Substitutions in a minibinder against an SMI1/KNR4 family protein

The target is an SMI1/KNR4 family protein from Actinomycetes, possibly a single domain of it.

Target sequence: MNAFTRDGFVAWMERLAHLPWPMTLDAFTDLAPELGWHFTGYQYSFTADFAAGTRKVVVIDNEAGDVHTISFVLAKPSLEGVELLTELNDFFSSYVAAASETWGPPIRTVQGRNPVAAWTLPQACITEITRSEEKIHAKFLTPQGARFY

Starting binder sequence: MEKLKELLKKQRREWVEFLKDTDEEKIKKLEELFDELEELFDEMDDEEKDKFMSEVLDAFDTMFDTFKDFPNDPEKRKEVLNLLIHMLERMIEQ

Predicted starting complex, target first:
């Protein structure tokens, strides 16, 4: 399993939540190297050097050019297997526990085939994690993205 | 390559179905932008097509996942339609 630690997940969401939002996508691109993130040359696409490995990161702006959503994978399997979903569920539960310990009860949960949990972070940012059958995905919403959550 | 074009057409179809009834004039604009994007895709070489589809699909997936759980909220539907139009306009201008 290629996955963030629970502490790594929380630490990165805290770091993003303390950035000076609103930021334009252009300003964020200038800041990105300080995070260990690098614009790939393709719109909305960055690479980020995480402890769990280098990841592709999607960063979306709104009509005003302000960053709206930042998205990347927390956990994905190295190989297909019968117990893959069990491992993903264990990581998802660990992330939920760490997030809940840090930010309090989630503001939204969805049970079922593709469970979801979300929390309010500093500056009214939001982080949401989703477990699919293949991965755990994180979305970070700036105040601009979170206003309609 | 036919596989990549079909993925783009699938994304277009899902977006239009998801956002239909939000704003008729903006849906027409969205479809025009998808027409332009498909024309640009047809003129790319194989390497350009692979890179373009990788970036386009990731951005589309992020947008769709962000809003898919709120299909009946008219303000969120308006927001995502505006974001999608903005995103396509930037991709085409590049």
């Amino acid at each position: 399993m290629n996955a963030f630690t629970r502490d790594g997940f929380v630490a990165w969401m805290e770091r993003l939540a303390h950035l000076p939002w609103p930021m334009t996508l252009d300003a964020f691109t200038d800041l990105a190297p300080e995070l260990g993130w690098h614009f790939t040359g393709y719109q909305y696409s960055f690479t980020a050097d995480f402890a769990a490995g280098t990841r592709k990161v999607v960063v979306i702006d709104n009509e005003a050019g302000d960053v709206h959503t930042i998205s990347f994978v927390l956990a994905k399997p190295s190989l297909e297997g019968v117990e893959l979903l069990t491992e993903l569920n264990d990581f998802f539960s660990s992330y939920v526990a760490a997030a809940s310990e840090t930010w309090g009860p989630p503001i939204r949960t969805v049970q079922g085939r593709n469970p979801v949990a979300a929390w309010t972070l500093p500056q009214a940012c939001i982080t949401e994690i989703t477990r699919s059958e293949e991965k755990i995905h994180a979305k970070f919403l700036t105040p601009q993205g979170a206003r309609f959550y | 390559m036919e596989k990549l074009k079909e993925l783009l057409k699938k994304q277009r179809r899902e977006w239009v179905e998801f956002l239909k009834d939000t704003d008729e004039e903006k849906i027409k604009k969205l479809e025009e932008l998808f027409d332009e994007l498909e024309e640009l895709f047809d003129e790319m070489d194989d390497e350009e097509k692979d890179k373009f589809m990788s970036e386009v699909l990731d951005a589309f997936d992020t947008m769709f996942d962000t809003f898919k759980d709120f299909p009946n909220d008219p303000e969120k539907r308006k927001e995502v339609l505006n974001l999608l139009i903005h995103m396509l306009e930037r991709m085409i201008e590049q």

All structures and effects on binding described here are computed by a model, not measured.

With Thr62Asp, the binder is predicted to bind the target less avidly than the starting design, the initial baseline. Thr62, in binder helix 3, rests against target Val58 and Ile60. Aspartate turns to polar partners, forming a salt bridge with target Lys135 and hydrogen bonds with His137 and Lys139, while binder Glu55 loses its salt bridge to target Lys56. The new bonds apparently do not repay the loss of that bridge and the hydrophobic contact.

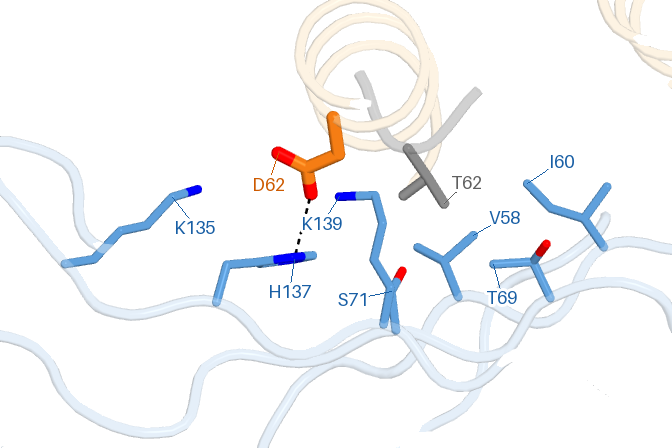
Thr62Asp, with the old side chain in gray, the new one in orange and target residues, including Val58, Ile60, Lys135 and His137, in blue. Only one of the repeated predictions is pictured each time, with dashes for its possible hydrogen bonds; only those that persist from model to model count as bonds in the text.

Relative to the baseline, Lys76Leu greatly weakens the predicted association. Lys76, in helix 4, donates a hydrogen bond to the backbone of target Phe148, which a leucine side chain cannot do. The model cannot place this variant reliably, so whether that loss is responsible remains unclear.

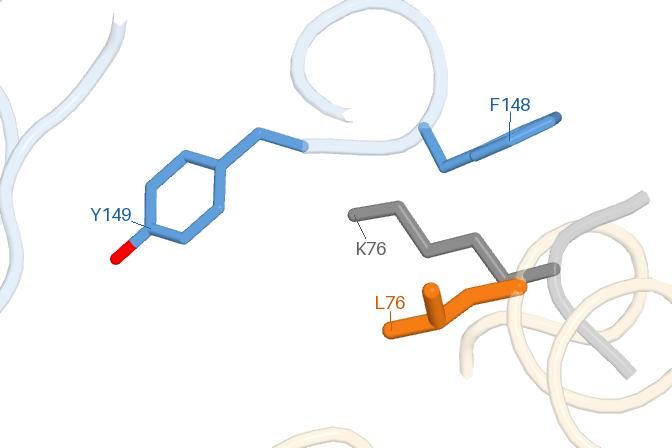
Lys76Leu beside target Phe148 and Tyr149.

Per the model, Met91Leu probably leaves recognition of the target intact. Met91, near the end of helix 4, lies against target Tyr44, and leucine meets the neighboring Gln43 instead. One contact seems to be traded for another of similar worth, and the baseline stands.

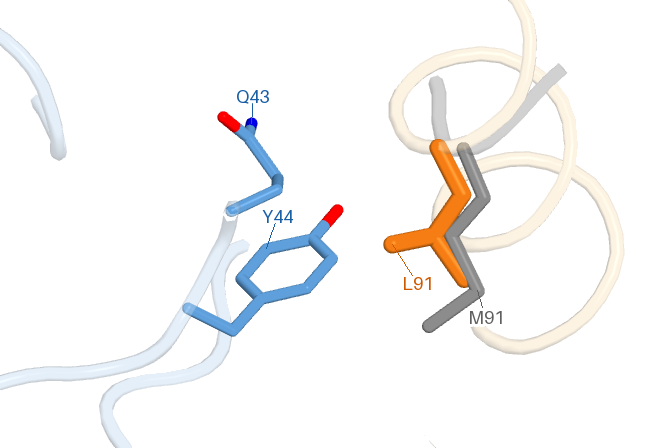
Met91Leu beside target Gln43 and Tyr44.

The predicted affinity conferred by Glu55Val, Asn82Arg, Leu83Glu and Met87Arg together falls far short of the baseline's. No dependable complex emerges, so only the old contacts offer clues. Valine cannot reproduce the bonds from binder Glu55 to target Ser45 and Lys56. Charges also replace Leu83, which lies against target Asn62 and His68, and Met87, which covers target Tyr44 and Ile60. Burying charge is usually costly, but no single substitution can be blamed.

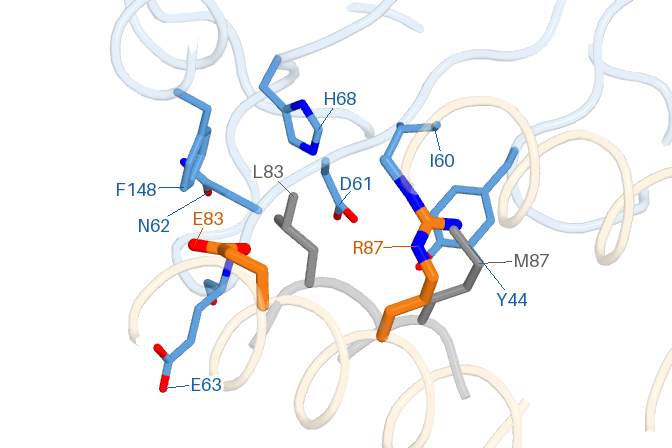
Met87Arg and Leu83Glu near target Tyr44, Ile60, Asn62 and His68.

With His86Gln, the binder is expected to hold the target less tightly. His86, in helix 4, fits against target Asp61, Asn62 and Glu63, hydrogen bonding to Asp61 and the backbone of Asn62. Glutamine keeps only the backbone bond. The flat imidazole ring seems to supply both shape and bonding that a flexible amide cannot match.

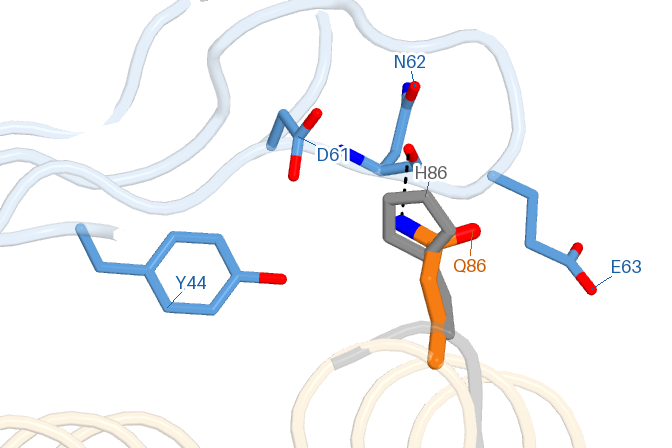
His86Gln beside target Asp61, Asn62 and Glu63.

Relative to the baseline, Lys49Arg strengthens the modelled association, and this variant becomes the new baseline. Neither side chain at this helix 3 position makes lasting contact with the target. Elsewhere, binder Phe52 and Ala59 gain contacts with target Tyr42 and Tyr44, respectively, and binder Glu79 pairs with target Arg147, while binder Ser54 loses a hydrogen bond to target Lys56. The benefit looks indirect, and the contacts do not show how arginine causes it.

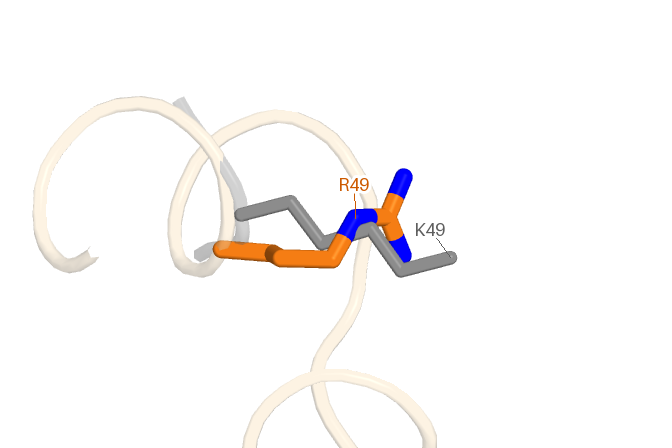
Lys49Arg, with no target residue close enough to be drawn.

Per the model, Phe52Ser probably impairs recognition. Both side chains at this helix 3 position touch target Tyr42, but serine offers a tyrosine ring much less surface than phenylalanine does. That may explain the decline, along with the loss of contacts between binder Leu83 and target Phe148 and between binder Arg90 and target Gln43.

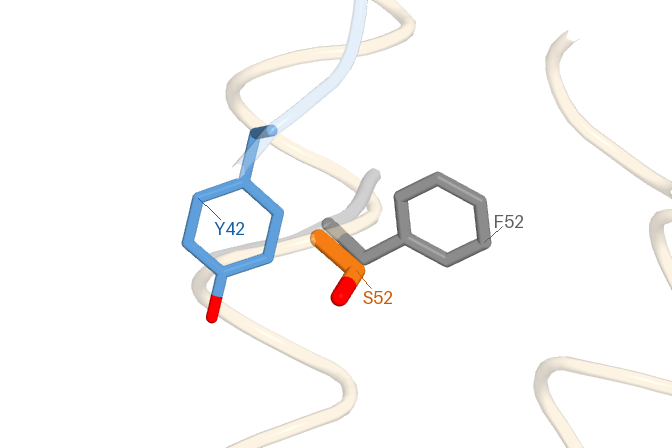
Phe52Ser beside target Tyr42.

The computed affinity conferred by Ala59Val, Lys76Leu, Asn82Ser and Met87Val far exceeds that of the baseline, and all four are carried forward. In the binder, Val59 keeps alanine's contact with target Tyr44 and also reaches Val58, while Val87 covers target Tyr44 and Ile60 as methionine did. Ser82 largely withdraws from target Glu63. Leu76 lies against target Phe148, as lysine did in the preceding baseline, so a substitution that fared badly alone is acceptable here.

New polar links also join binder Asp65, Thr66 and Asp69 to target Lys135, Ser71 and Arg108, respectively, although the bridge to target Arg147 goes. Compact valines may seat the helices better on the hydrophobic patch, but the credit belongs to the set.

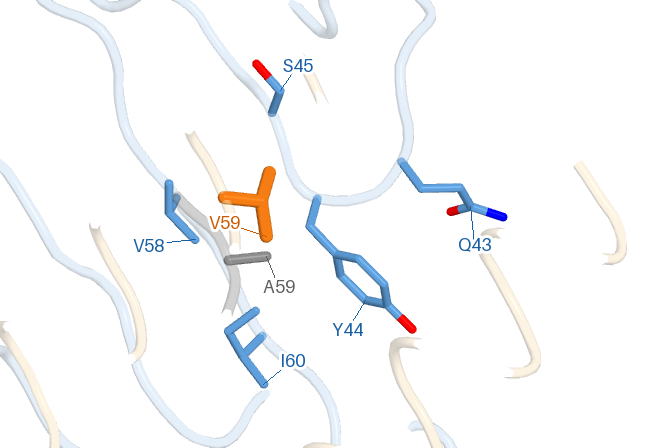
Ala59Val near target Tyr44, Val58 and Ile60.

With Lys51Tyr, Phe52Tyr, Val59Ala and Phe67Ile, the binder is predicted to bind far less avidly. The binder shifts on the target. Its Tyr51 meets target Lys56 instead of Tyr42, while Tyr52 stays on Tyr42 and adds a hydrogen bond to the Gln43 backbone. Ala59 leaves target Tyr44 and only grazes Val58, and Ile67 loses phenylalanine's contact with target His68. Both salt bridges to target Lys56 break, suggesting that helix 3 as a whole is poorly seated.

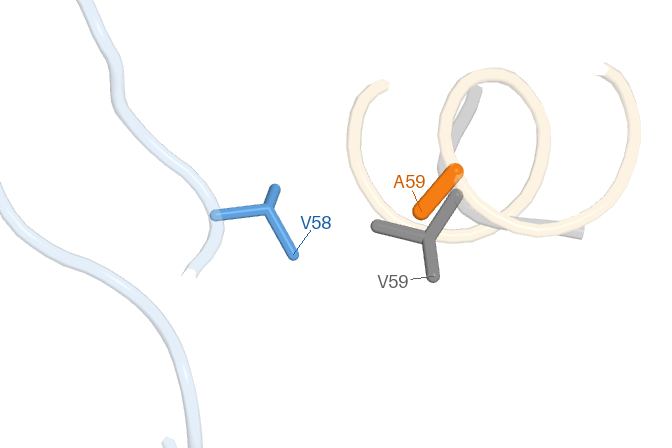
Val59Ala near target Val58, with the old binder laid onto the new pose.

Relative to the baseline, Ser82Arg leaves the predicted association about the same and is not kept. Ser82, in helix 4, scarcely reaches target Glu63. Arginine forms no salt bridge there and instead lies near the like charge of target Arg147. This position seems peripheral enough to absorb the mismatch.

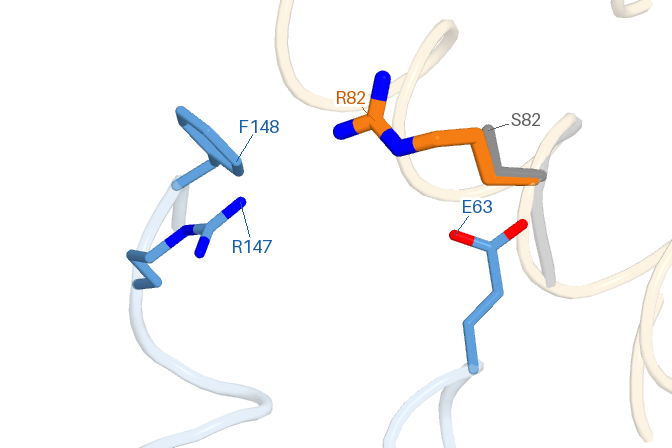
Ser82Arg near target Glu63, Arg147 and Phe148.

Per the model, Met91Leu on the present baseline probably impairs recognition. Methionine now only brushes target Gln43 and Tyr44, whereas leucine sits against both. Farther away, however, the links from binder Asp65 and Thr66 to target Lys135 and Ser71 disappear, and binder Asp69 swaps its backbone hydrogen bond with target Arg108 for a salt bridge. A previously neutral substitution may now be disturbing the fit elsewhere.

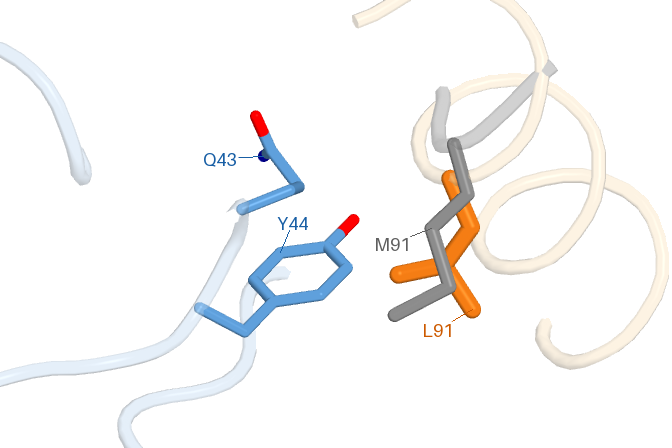
Met91Leu next to target Gln43 and Tyr44.

The predicted affinity conferred by Glu75Pro, Leu76Met, Leu83Asn and Val87His trails the baseline's by a wide margin. Binder Pro75 is as marginal to target Phe148 as glutamate was, and Met76 keeps the Phe148 contact while adding His68. Asn83 leaves target Asn62 and His68 for Tyr44 and the Asp61 backbone, and His87 abandons target Tyr44 and Ile60 for Gln43. Polar groups at these two nonpolar positions plausibly displace helix 4, though proline could also distort it.

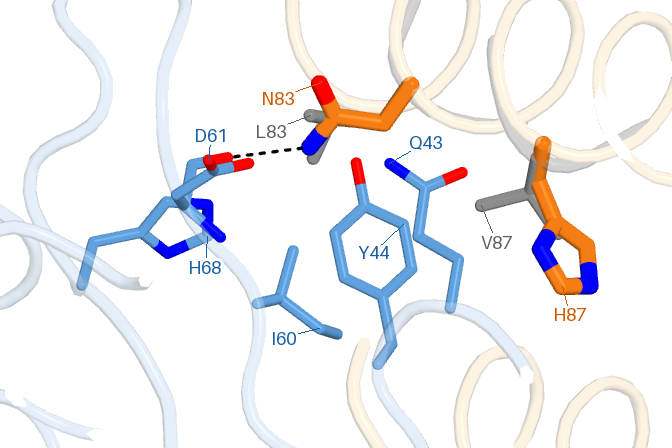
Leu83Asn and Val87His near target Gln43, Tyr44, Ile60, Asp61 and His68, with the old binder laid onto the new pose.

With Asp65Gln, Asp69Trp, Glu75Arg and Val87Ile, the binder is expected to bind much less avidly. Neutral Gln65 cannot keep the salt bridge to target Lys135. Asp69, at the end of helix 3, touches target Val116, hydrogen bonds to Arg108 and Thr130, and pairs with Lys139; tryptophan merely leans on Arg108. Binder Arg75 makes no stable contact, and Ile87 preserves valine's contacts. Losing the two aspartates is the likeliest cause, though it is not tested separately.

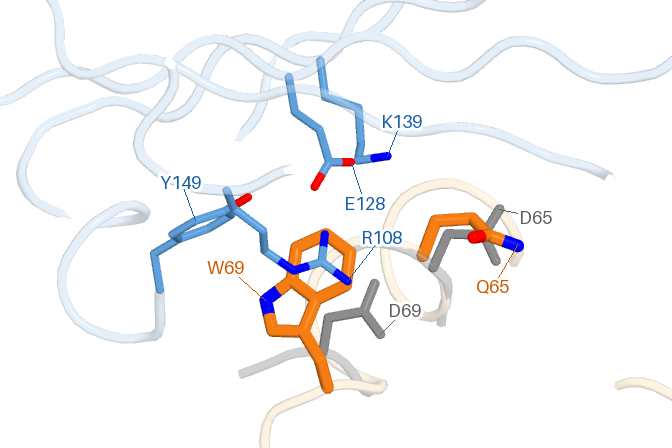
Asp69Trp and Asp65Gln near target Arg108, Glu128 and Lys139, with the old binder laid onto the new pose.

Relative to the baseline, Asp65Glu, Asp69Glu, Leu83Ile and Arg90Phe sharply weaken the computed association. The model finds no convincing arrangement of the two proteins. The glutamates keep the charge that suits target Lys135 and Lys139, but their extra length may misplace it. Isoleucine changes the shape facing target Asn62 and His68, and phenylalanine replaces a flexible, charged side chain beside target Tyr44. Any of these could contribute.

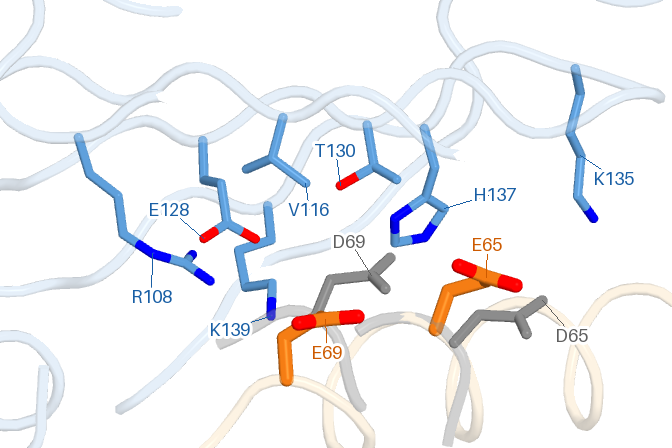
Asp69Glu and Asp65Glu near target Arg108, Thr130, Lys135 and Lys139.

Per the model, Glu55Asp, Asp58Thr, Val59Ile and Glu79Asp probably impair recognition severely. Binder Asp55 still pairs with target Lys56 but no longer reaches Tyr42, and Thr58 gives up the other bridge to Lys56. Ile59 keeps valine's partners. Binder Asp79 stays on target Phe148 but exchanges its hydrogen bond with His68 for a bridge to Arg147. Binder Thr66 and Asp69 also lose contacts. The reach of the acidic side chains may matter as well as their charge.

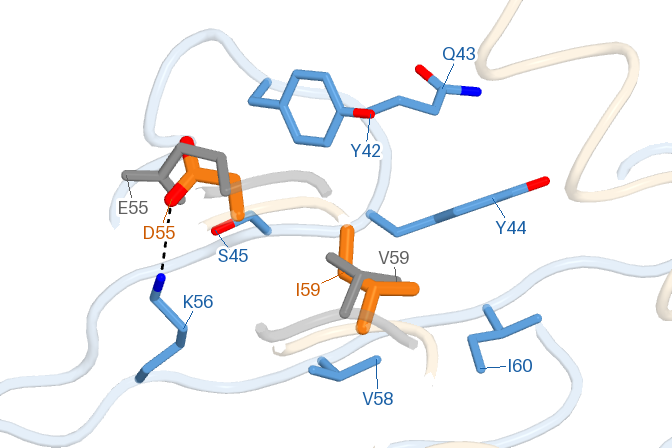
Val59Ile and Glu55Asp near target Tyr42, Tyr44, Lys56 and Val58.

The modelled affinity conferred by Phe52Trp, Asp65Glu, Phe70Gln and Glu79Lys is far below the baseline's. Binder Trp52 stays on target Tyr42, but Glu65 trades the Lys135 salt bridge for a backbone hydrogen bond with target Lys139. Phe70, in the loop after helix 3, spans target Glu128, Leu141 and Tyr149, of which glutamine retains only Tyr149. Binder Lys79 keeps target Phe148 but loses His68. The lost aromatic surface and polar anchors probably add up.

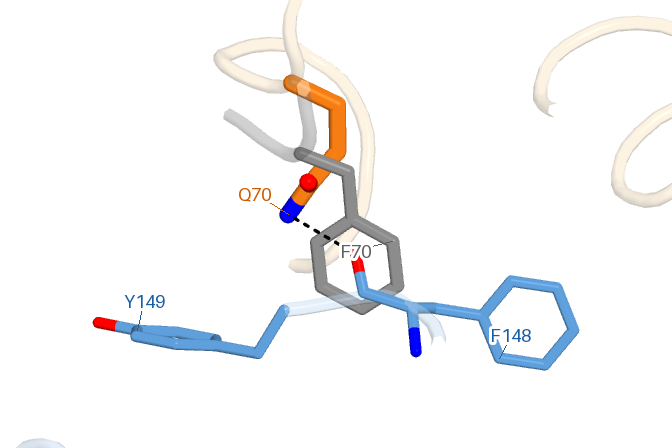
Phe70Gln near target Phe148 and Tyr149, with the old binder laid onto the new pose.

With Glu17Lys, the binder may well bind the target just as before, according to the model. Position 17 is in helix 1, where neither residue engages the target, which probably explains why reversing the charge matters so little. The substitution is not kept.

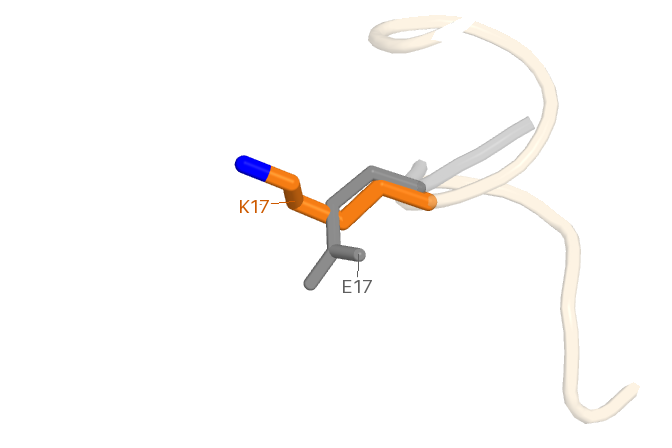
Glu17Lys, with no target residue near enough to be drawn.

The best design overall carries Lys49Arg, Ala59Val, Lys76Leu, Asn82Ser and Met87Val. It is predicted to bind far better than the starting design, with a confidently modelled interface.

Final binder sequence: MEKLKELLKKQRREWVEFLKDTDEEKIKKLEELFDELEELFDEMDDEERDKFMSEVLDVFDTMFDTFKDFPNDPELRKEVLSLLIHVLERMIEQ

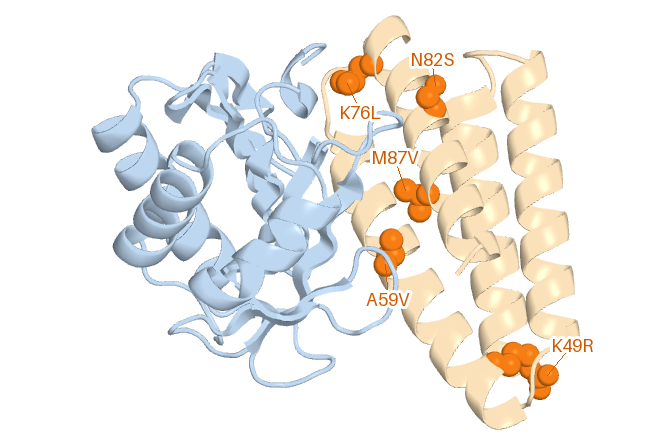
The whole final complex, with the target in pale blue, the binder in pale orange and side chains that differ from the start as orange spheres.

The predictions favor a binder whose helices 3 and 4 cover target Tyr44, Val58 and Ile60 with compact, uncharged side chains: Val59, Thr62 and Val87. Around these, they favor larger hydrophobic residues, with binder Phe52 on target Tyr42, Phe67 and Leu83 on His68, and Phe70 on Leu141 and Tyr149. Binder Leu76 suits target Phe148, but only in the company of other substitutions.

The favored polar contacts pair binder Glu55 and Asp58 with target Lys56, Asp65 with Lys135, and Asp69 with Lys139 and Thr130. Binder Thr66 bonds to target Ser71, Glu79 to His68, and His86 to Asp61 and Asn62. Arginine is preferred at binder position 49 without an evident contact, while positions 17 and 82 tolerate the changes tried.

The predictions argue against aspartate at binder position 62, serine at 52, glutamine at 86 and, in the final design, leucine at 91. They also discourage polar or charged residues at 83 and 87, and removing or resizing the interface acids, although that evidence comes from combined substitutions. A new salt bridge or added contact is not enough if the established ones are lost.